# Mutating a minibinder against a Sua5/YciO/YrdC/YwlC family translation factor

The target was a Sua5/YciO/YrdC/YwlC family translation factor from Candidatus Vesicomyosocius.

Target sequence: MVKLLEIHPKNPQIRLLEQVADELRRGAVIVYPTDSGYALGATLGNKNGLERIRCIRNLSKQHYFTLMMRDLAHIGEYAKLDNISFRLLKRILPGSYTFVLQGTRDVPNRLLHAKKKTIGFRVSNHGLVQALLDVLNEPIINTSLIIKDCEFFDIDDVYDSLEKRVDVIIDGGYCPLEPTTVIDLSLSSINIIRQGAGDISLII

Starting binder sequence: MSFDGLETFSDYFIDDPLYPDELLGELAALRERYDAEAARDPPDEAARDEIVREFNALYERMEAAFRAR

A model of the two together, with the target as the first chain:
């Protein structure tokens, strides 16, 4: 029995976000809108939720998730940031970027690269995401809702595919897929891995 | 990209259905060769250079397919 909540993307209803946060704390897997498309999310400690997400996306055990973060200040709790990385992030966040950084001990080992101890981080420009993270007060394990031969631009497509596979669906309206620019900062240099929606002219 | 860039790219995109299956298969095969050469001591620099050339060619094809969709 999926909970479907219509939440305004620019002026989200805080009481509804409190309900979503409570569900997340109880181990829910959610679908929610972002600036890069609809995404799947679960809390850091939700081991079962992580495996459910892997099944939905048909992901291997080697796939590395991202953490959706409230802001740059909170990234420092979970990521090792040198001065060059911090100054870059301060200049370009929030935005359509995924940054690969070494994780701190506050990131569960199951989410880290086995050898490099790295993980991706995002700070979304989406108002609903920002408000949800404020209420939840912890990061969300995040991956884009991408399934072969499916498009998830509007809620009807999301609901038809996911209603029996997730616990909460947030209807944030039309949400086209706009994959992020992926940048590896984990080796004390700036390495663009894939150019997506995030402008790289300010980085080079 | 560098030899290490192959690892990071494949870590994030080897399962990505936005890429054609043929290209993902080529990436998986190249990643196996990468893993073997990354473990080699001493490094075989000629083999690493070959992998980098093949990866950069594959990367351009994958990114073109990604943008064309």
């Amino acid at each position: 029995m999926v909970k479907l909540l219509e939440i305004h993307p620019k002026n989200p209803q805080i009481r509804l976000l409190e309900q979503v946060a409570d569900e997340l704390r109880r181990g829910a897997v959610i679908v929610y809108p972002t600036d890069s498309g609809y995404a799947l999310g679960a809390t850091l400690g939700n081991k079962n939720g992580l495996e459910r997400i892997r099944c939905i996306r048909n992901l291997s055990k080697q796939h590395y998730f991202t953490l959706m973060m409230r802001d740059l200040a909170h990234i420092g709790e979970y990521a090792k940031l040198d001065n060059i990385s911090f100054r870059l992030l301060k200049r370009i966040l929030p935005g359509s970027y995924t940054f690969v950084l070494q994780g701190t001990r506050d990131v569960p080992n199951r989410l880290l690269h086995a050898k490099k101890k790295t993980i991706g981080f995002r700070v979304s420009n989406h108002g609903l995401v920002q408000a949800l993270l404020d209420v939840l007060n912890e990061p969300i394990i995040n991956t884009s809702l991408i399934i072969k031969d499916c498009e998830f631009f509007d809620i009807d497509d999301v609901y038809d595919s996911l209603e029996k596979r997730v616990d909460v669906i947030i209807d944030g309206g039309y949400c086209p897929l706009e994959p992020t620019t992926v940048i590896d900062l984990s080796l004390s240099s700036i390495n663009i891995i894939r150019q997506g929606a995030g402008d790289i002219s300010l980085i080079i | 990209m560098s030899f290490d860039g192959l690892e990071t790219f494949s870590d994030y995109f080897i399962d990505d259905p936005l890429y054609p299956d043929e290209l993902l298969g080529e990436l998986a095969a190249l990643r196996e060769r990468y893993d073997a050469e990354a473990a080699r001591d001493p490094p075989d620099e000629a083999a690493r250079d070959e992998i980098v050339r093949e990866f950069n060619a594959l990367y351009e094809r994958m990114e073109a397919a990604f943008r064309a969709r």

All structures and binding outcomes described here were computed rather than measured.

1. The first variant, Y12F with E63D, was predicted to bind more tightly and became the parent sequence. Binder Y12 had rested against the target's Y64 and V100 and hydrogen-bonded to the backbone of its G120. Phenylalanine gave up that bond but added packing against target T98 and V182, suggesting that this largely nonpolar site suited a plain ring. E63D removed only marginal contact with target R194 and Q195, though its contribution could not be separated.

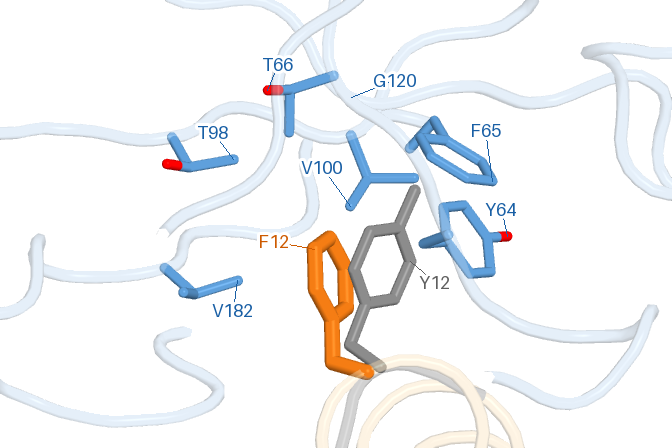
Y12F near target Y64, T98, V100, G120 and V182, with the old side chain gray, the new one orange and target residues blue. These views use one predicted model apiece and draw its polar contacts as dashes; a bond that most other predictions lack is treated as absent in the text.

2. With G5D and I14L, computed binding went up, and both mutations were kept. In the binder's first helix, G5 had made no lasting contact, whereas aspartate hydrogen-bonded to target N191. Loop residue 14 lost a faint touch with target S60, and binder D16 lost its salt bridge to target R194. The new hydrogen bond was a plausible source of the gain.

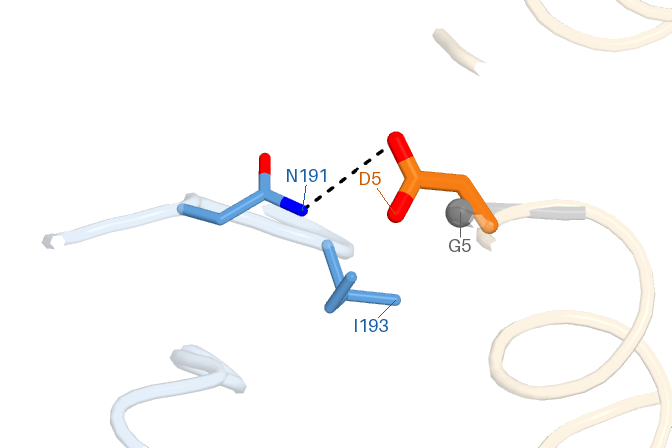
G5D beside target N191 and I193.

3. Combining D11R and D16H was predicted to be strongly deleterious. Binder D11 had lain against target Y64, with a hydrogen bond joining their backbones, while D16 only grazed target I146 and R194. The variant could not be placed reliably on the target, so contacts offered no explanation.

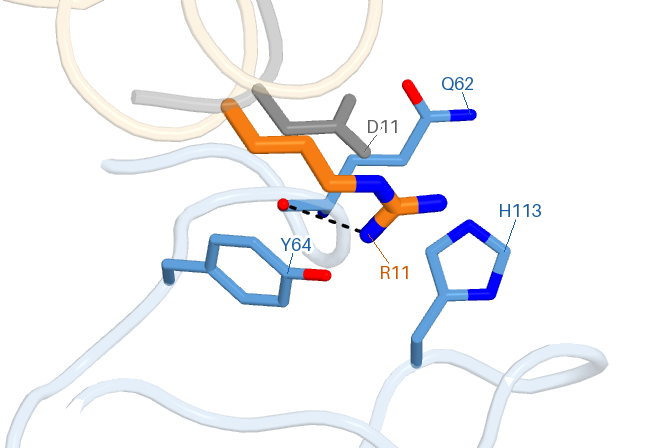
D11R with target Q62, Y64 and H113.

4. L18F lowered predicted affinity. The leucine, in the loop after the binder's first helix, had nestled against target I146 and L177. Phenylalanine kept L177 but exchanged I146 for P179, so the larger, flat ring probably fitted this hydrophobic patch less well.

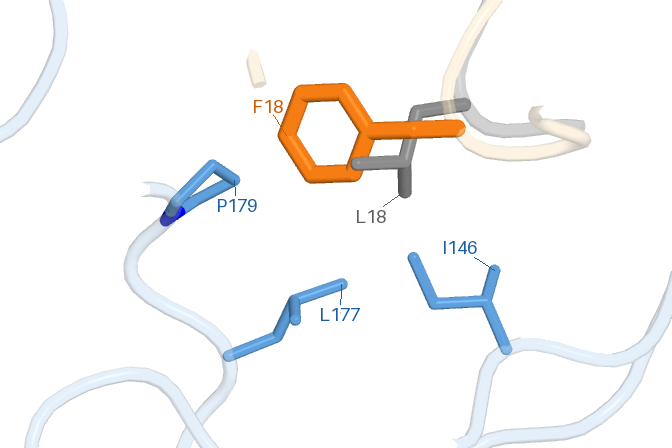
L18F among target I146, L177 and P179.

5. A variant carrying F12Y and F66Y was predicted to bind much more weakly. Binder Y12 regained its bond to the target's G120 backbone but again lacked packing on T98 and V182. In the binder's third helix, Y66 still lay against target P179 and R194, but hydrogen bonds from binder R67 to target Q195 and binder D5 to target N191 disappeared. Either added hydroxyl could have been responsible.

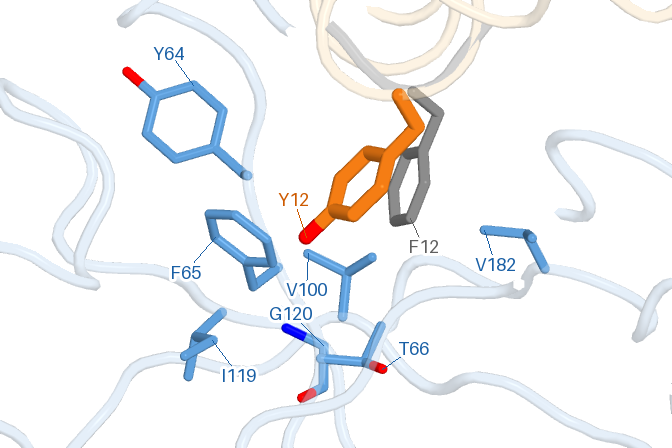
F12Y with target Y64, T66, V100, G120 and V182.

6. Computed binding also fell sharply for Y59I with F66Y. Binder Y59 had hydrogen-bonded to the backbone of target I193, which an isoleucine side chain cannot do, and I59 made no stable contact. Y66 retained target P179 but not R194, and binder R67 again lost its bond to target Q195. Both mutations may have loosened the third helix's hold.

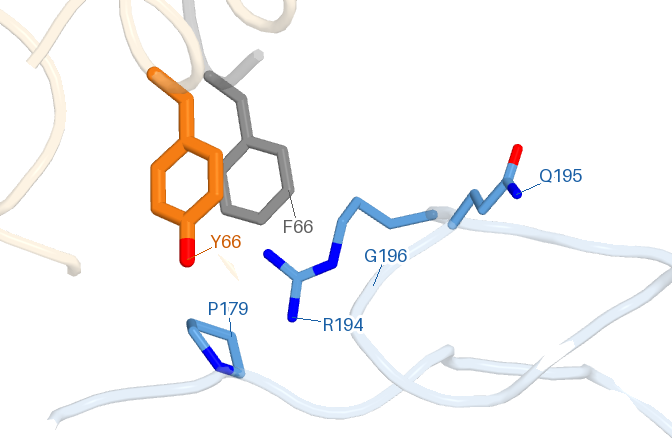
F66Y near target P179, R194, Q195 and G196.

7. For D11N with D16P, predicted affinity was far lower. No dependable complex emerged, so the fate of binder residue 11's contacts with target Y64 was unclear. Binder D16 had hardly engaged the target, but proline restricts the backbone and could have distorted the loop.

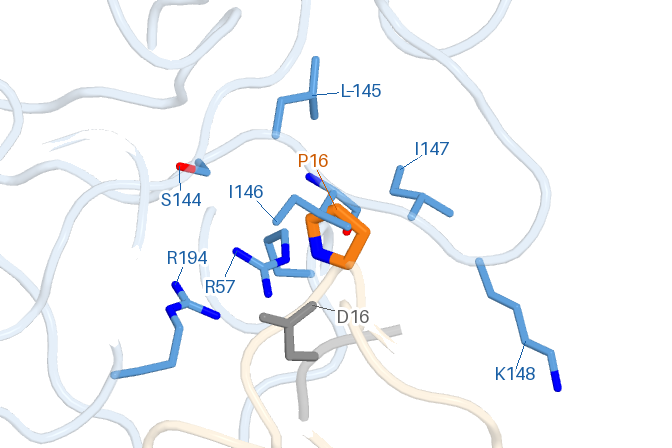
D16P, with the variant laid onto the parent's pose, near target R57, I146, K148 and R194.

8. The loop mutations D15T and P17Y were together predicted to be highly deleterious. Binder D15 had leaned on target L59 and hydrogen-bonded to both the side chain and backbone of target S60. Threonine lost these contacts, bonding only through its backbone to target R57. Y17 preserved the proline's packing on target I146, I147 and K148. Losing the S60 bonds was a likely cost, although the loop also gave up a rigid proline and binder R67 parted from target Q195.

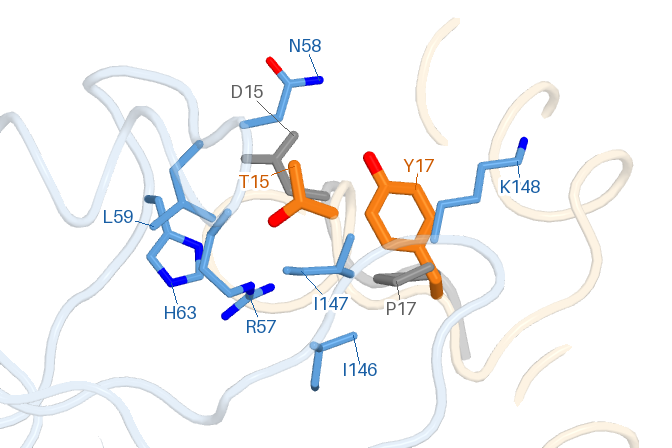
D15T and P17Y with target R57, L59, I146, I147 and K148.

9. Pairing L18M with F66Y made computed binding go down. Methionine reached the same target residues as leucine, I146 and L177, while Y66 lost target R194 and binder R67 lost target Q195. The drop was milder than in the earlier F66Y variants, hinting that F12Y and Y59I had carried costs of their own.

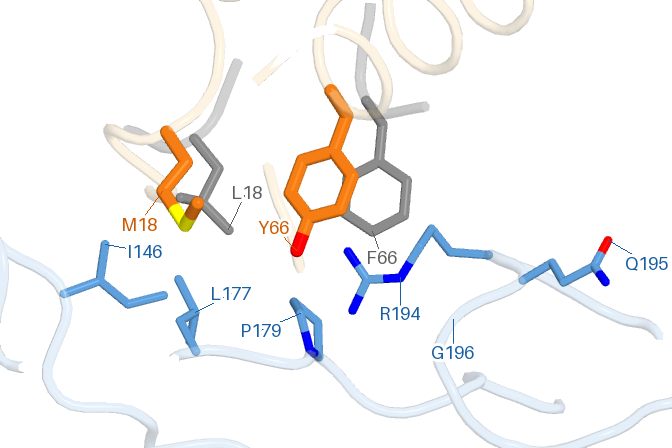
L18M and F66Y with target I146, L177, P179, R194 and Q195.

10. The F12M and L18V variant was predicted to bind more weakly. Binder M12 kept target Y64, V100 and V182 but missed T98, and the shorter V18 scarcely reached target I146, L177 and P179. Binder D11 also lost its backbone bond to target Y64. Both side chains stayed hydrophobic, so shape and reach probably mattered as well.

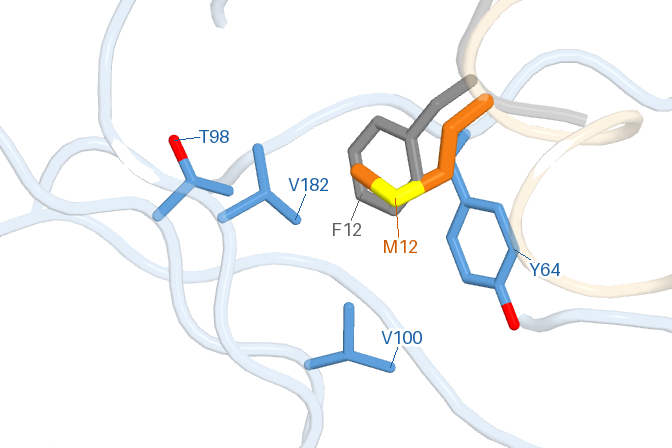
F12M among target Y64, T98, V100 and V182.

11. Y19R with F66M sent computed binding steeply down. In the parent sequence, binder Y19 hydrogen-bonded to target R194, and binder F66 lay against that same arginine and target P179. A positive charge at position 19 might have repelled R194, but the variant's placement was too uncertain to tell.

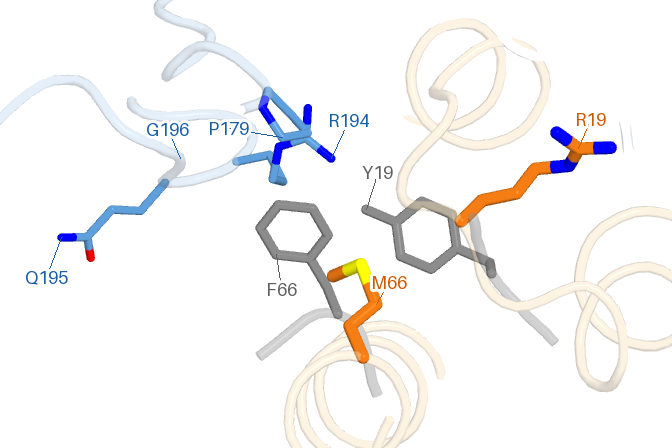
F66M and Y19R, with the variant laid onto the parent's pose, near target P179, R194, Q195 and G196.

12. D11N alone was predicted to be beneficial, and this variant became the parent sequence. Asparagine kept the aspartate's packing and backbone bond with target Y64, added packing on target Q62, and hydrogen-bonded through its backbone to target H63. Binder E7 also settled against target H113, while binder T8 lost a bond to target K116. A neutral amide apparently sat more comfortably against this target loop than a carboxylate. The result also pointed to D16P as the likely liability in variant 7.

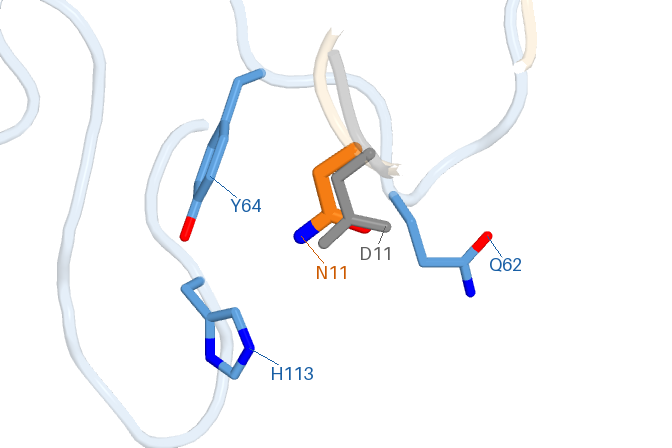
D11N beside target Q62, Y64 and H113.

13. Predicted affinity was much lower for Y59Q with F66I. Glutamine preserved binder residue 59's hydrogen bond to the target's I193 backbone. Isoleucine at 66, however, lost the packing on target P179 and R194, and binder R67 no longer bonded to target Q195. Removing the phenyl ring seemed the likelier cause, though neither mutation was tested alone.

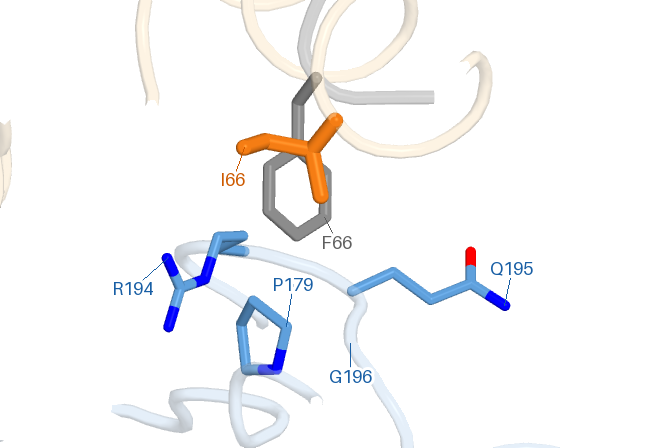
F66I near target P179, R194, Q195 and G196.

14. The single mutation E7R was predicted to bind far more weakly. Binder E7 had formed a salt bridge with target K116 and a hydrogen bond with target H113. Arginine still touched H113 but lost both polar interactions, and presumably brought a like charge near the lysine. A restored salt bridge from binder D16 to target R194 did not compensate.

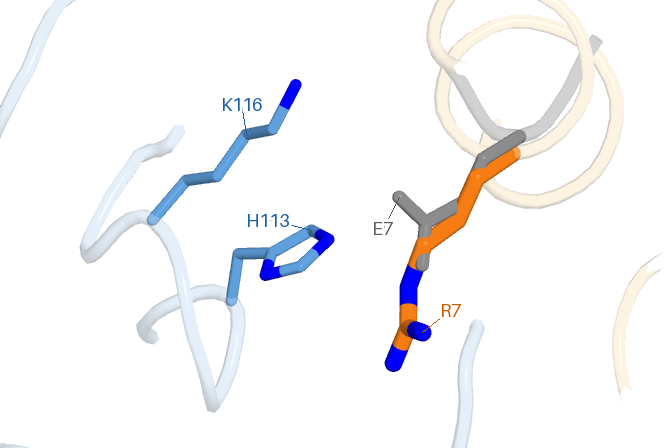
E7R with target H113 and K116.

15. With D4N and D16A, computed binding went down markedly. Neither binder aspartate had done more than brush the target. N4 gained a backbone bond to target K116, and A16 grazed target R194. Elsewhere, binder E7 lost its salt bridge to K116, and binder N11 lost its contacts with target Q62 and H63. Removing negative charge near a basic surface may have shifted the binder.

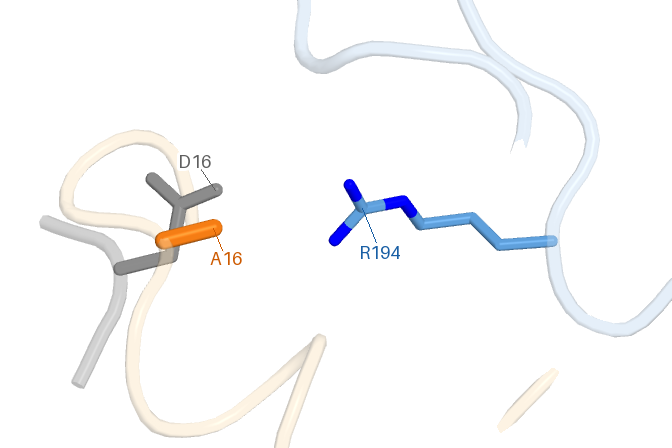
D16A, with the parent laid onto the new pose, near target R194.

The best design was variant 12, which carried G5D, D11N, Y12F, I14L and E63D. It was predicted to bind much more tightly than the starting binder, with a confidently modelled interface.

Final binder sequence: MSFDDLETFSNFFLDDPLYPDELLGELAALRERYDAEAARDPPDEAARDEIVREFNALYERMDAAFRAR

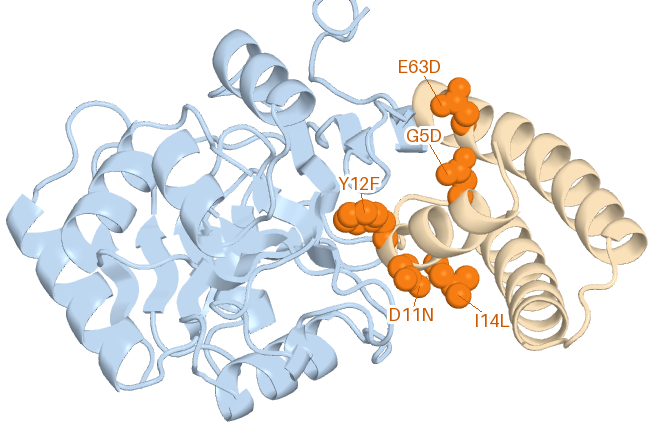
The final complex, with the target pale blue, the binder pale orange and side chains that differ from the start as orange spheres.

The predictions favored hydrophobic side chains of particular shapes: phenylalanine at binder position 12 against target Y64, T98, V100 and V182, leucine at 18 against target I146 and L177, and phenylalanine at 66 against target P179 and R194. Binder M1, T8 and F9 covered target I193, and F13 met target V182 and R194, although these positions were never varied.

Around that packing, the predictions favored glutamate at binder position 7 for target H113 and K116, and neutral asparagine at 11 for target Q62 to Y64. Evidence from paired mutations also supported aspartate at 5 for target N191, aspartate at 15 for target S60, and tyrosines at 19 and 59 for target R194 and the I193 backbone.

The clearest changes to avoid were a positive charge at binder position 7 and a bulky ring at 18. Every variant that replaced binder D16 or F66 also had lower predicted affinity, though always alongside another mutation, so both are best retained even though D16 made little direct contact.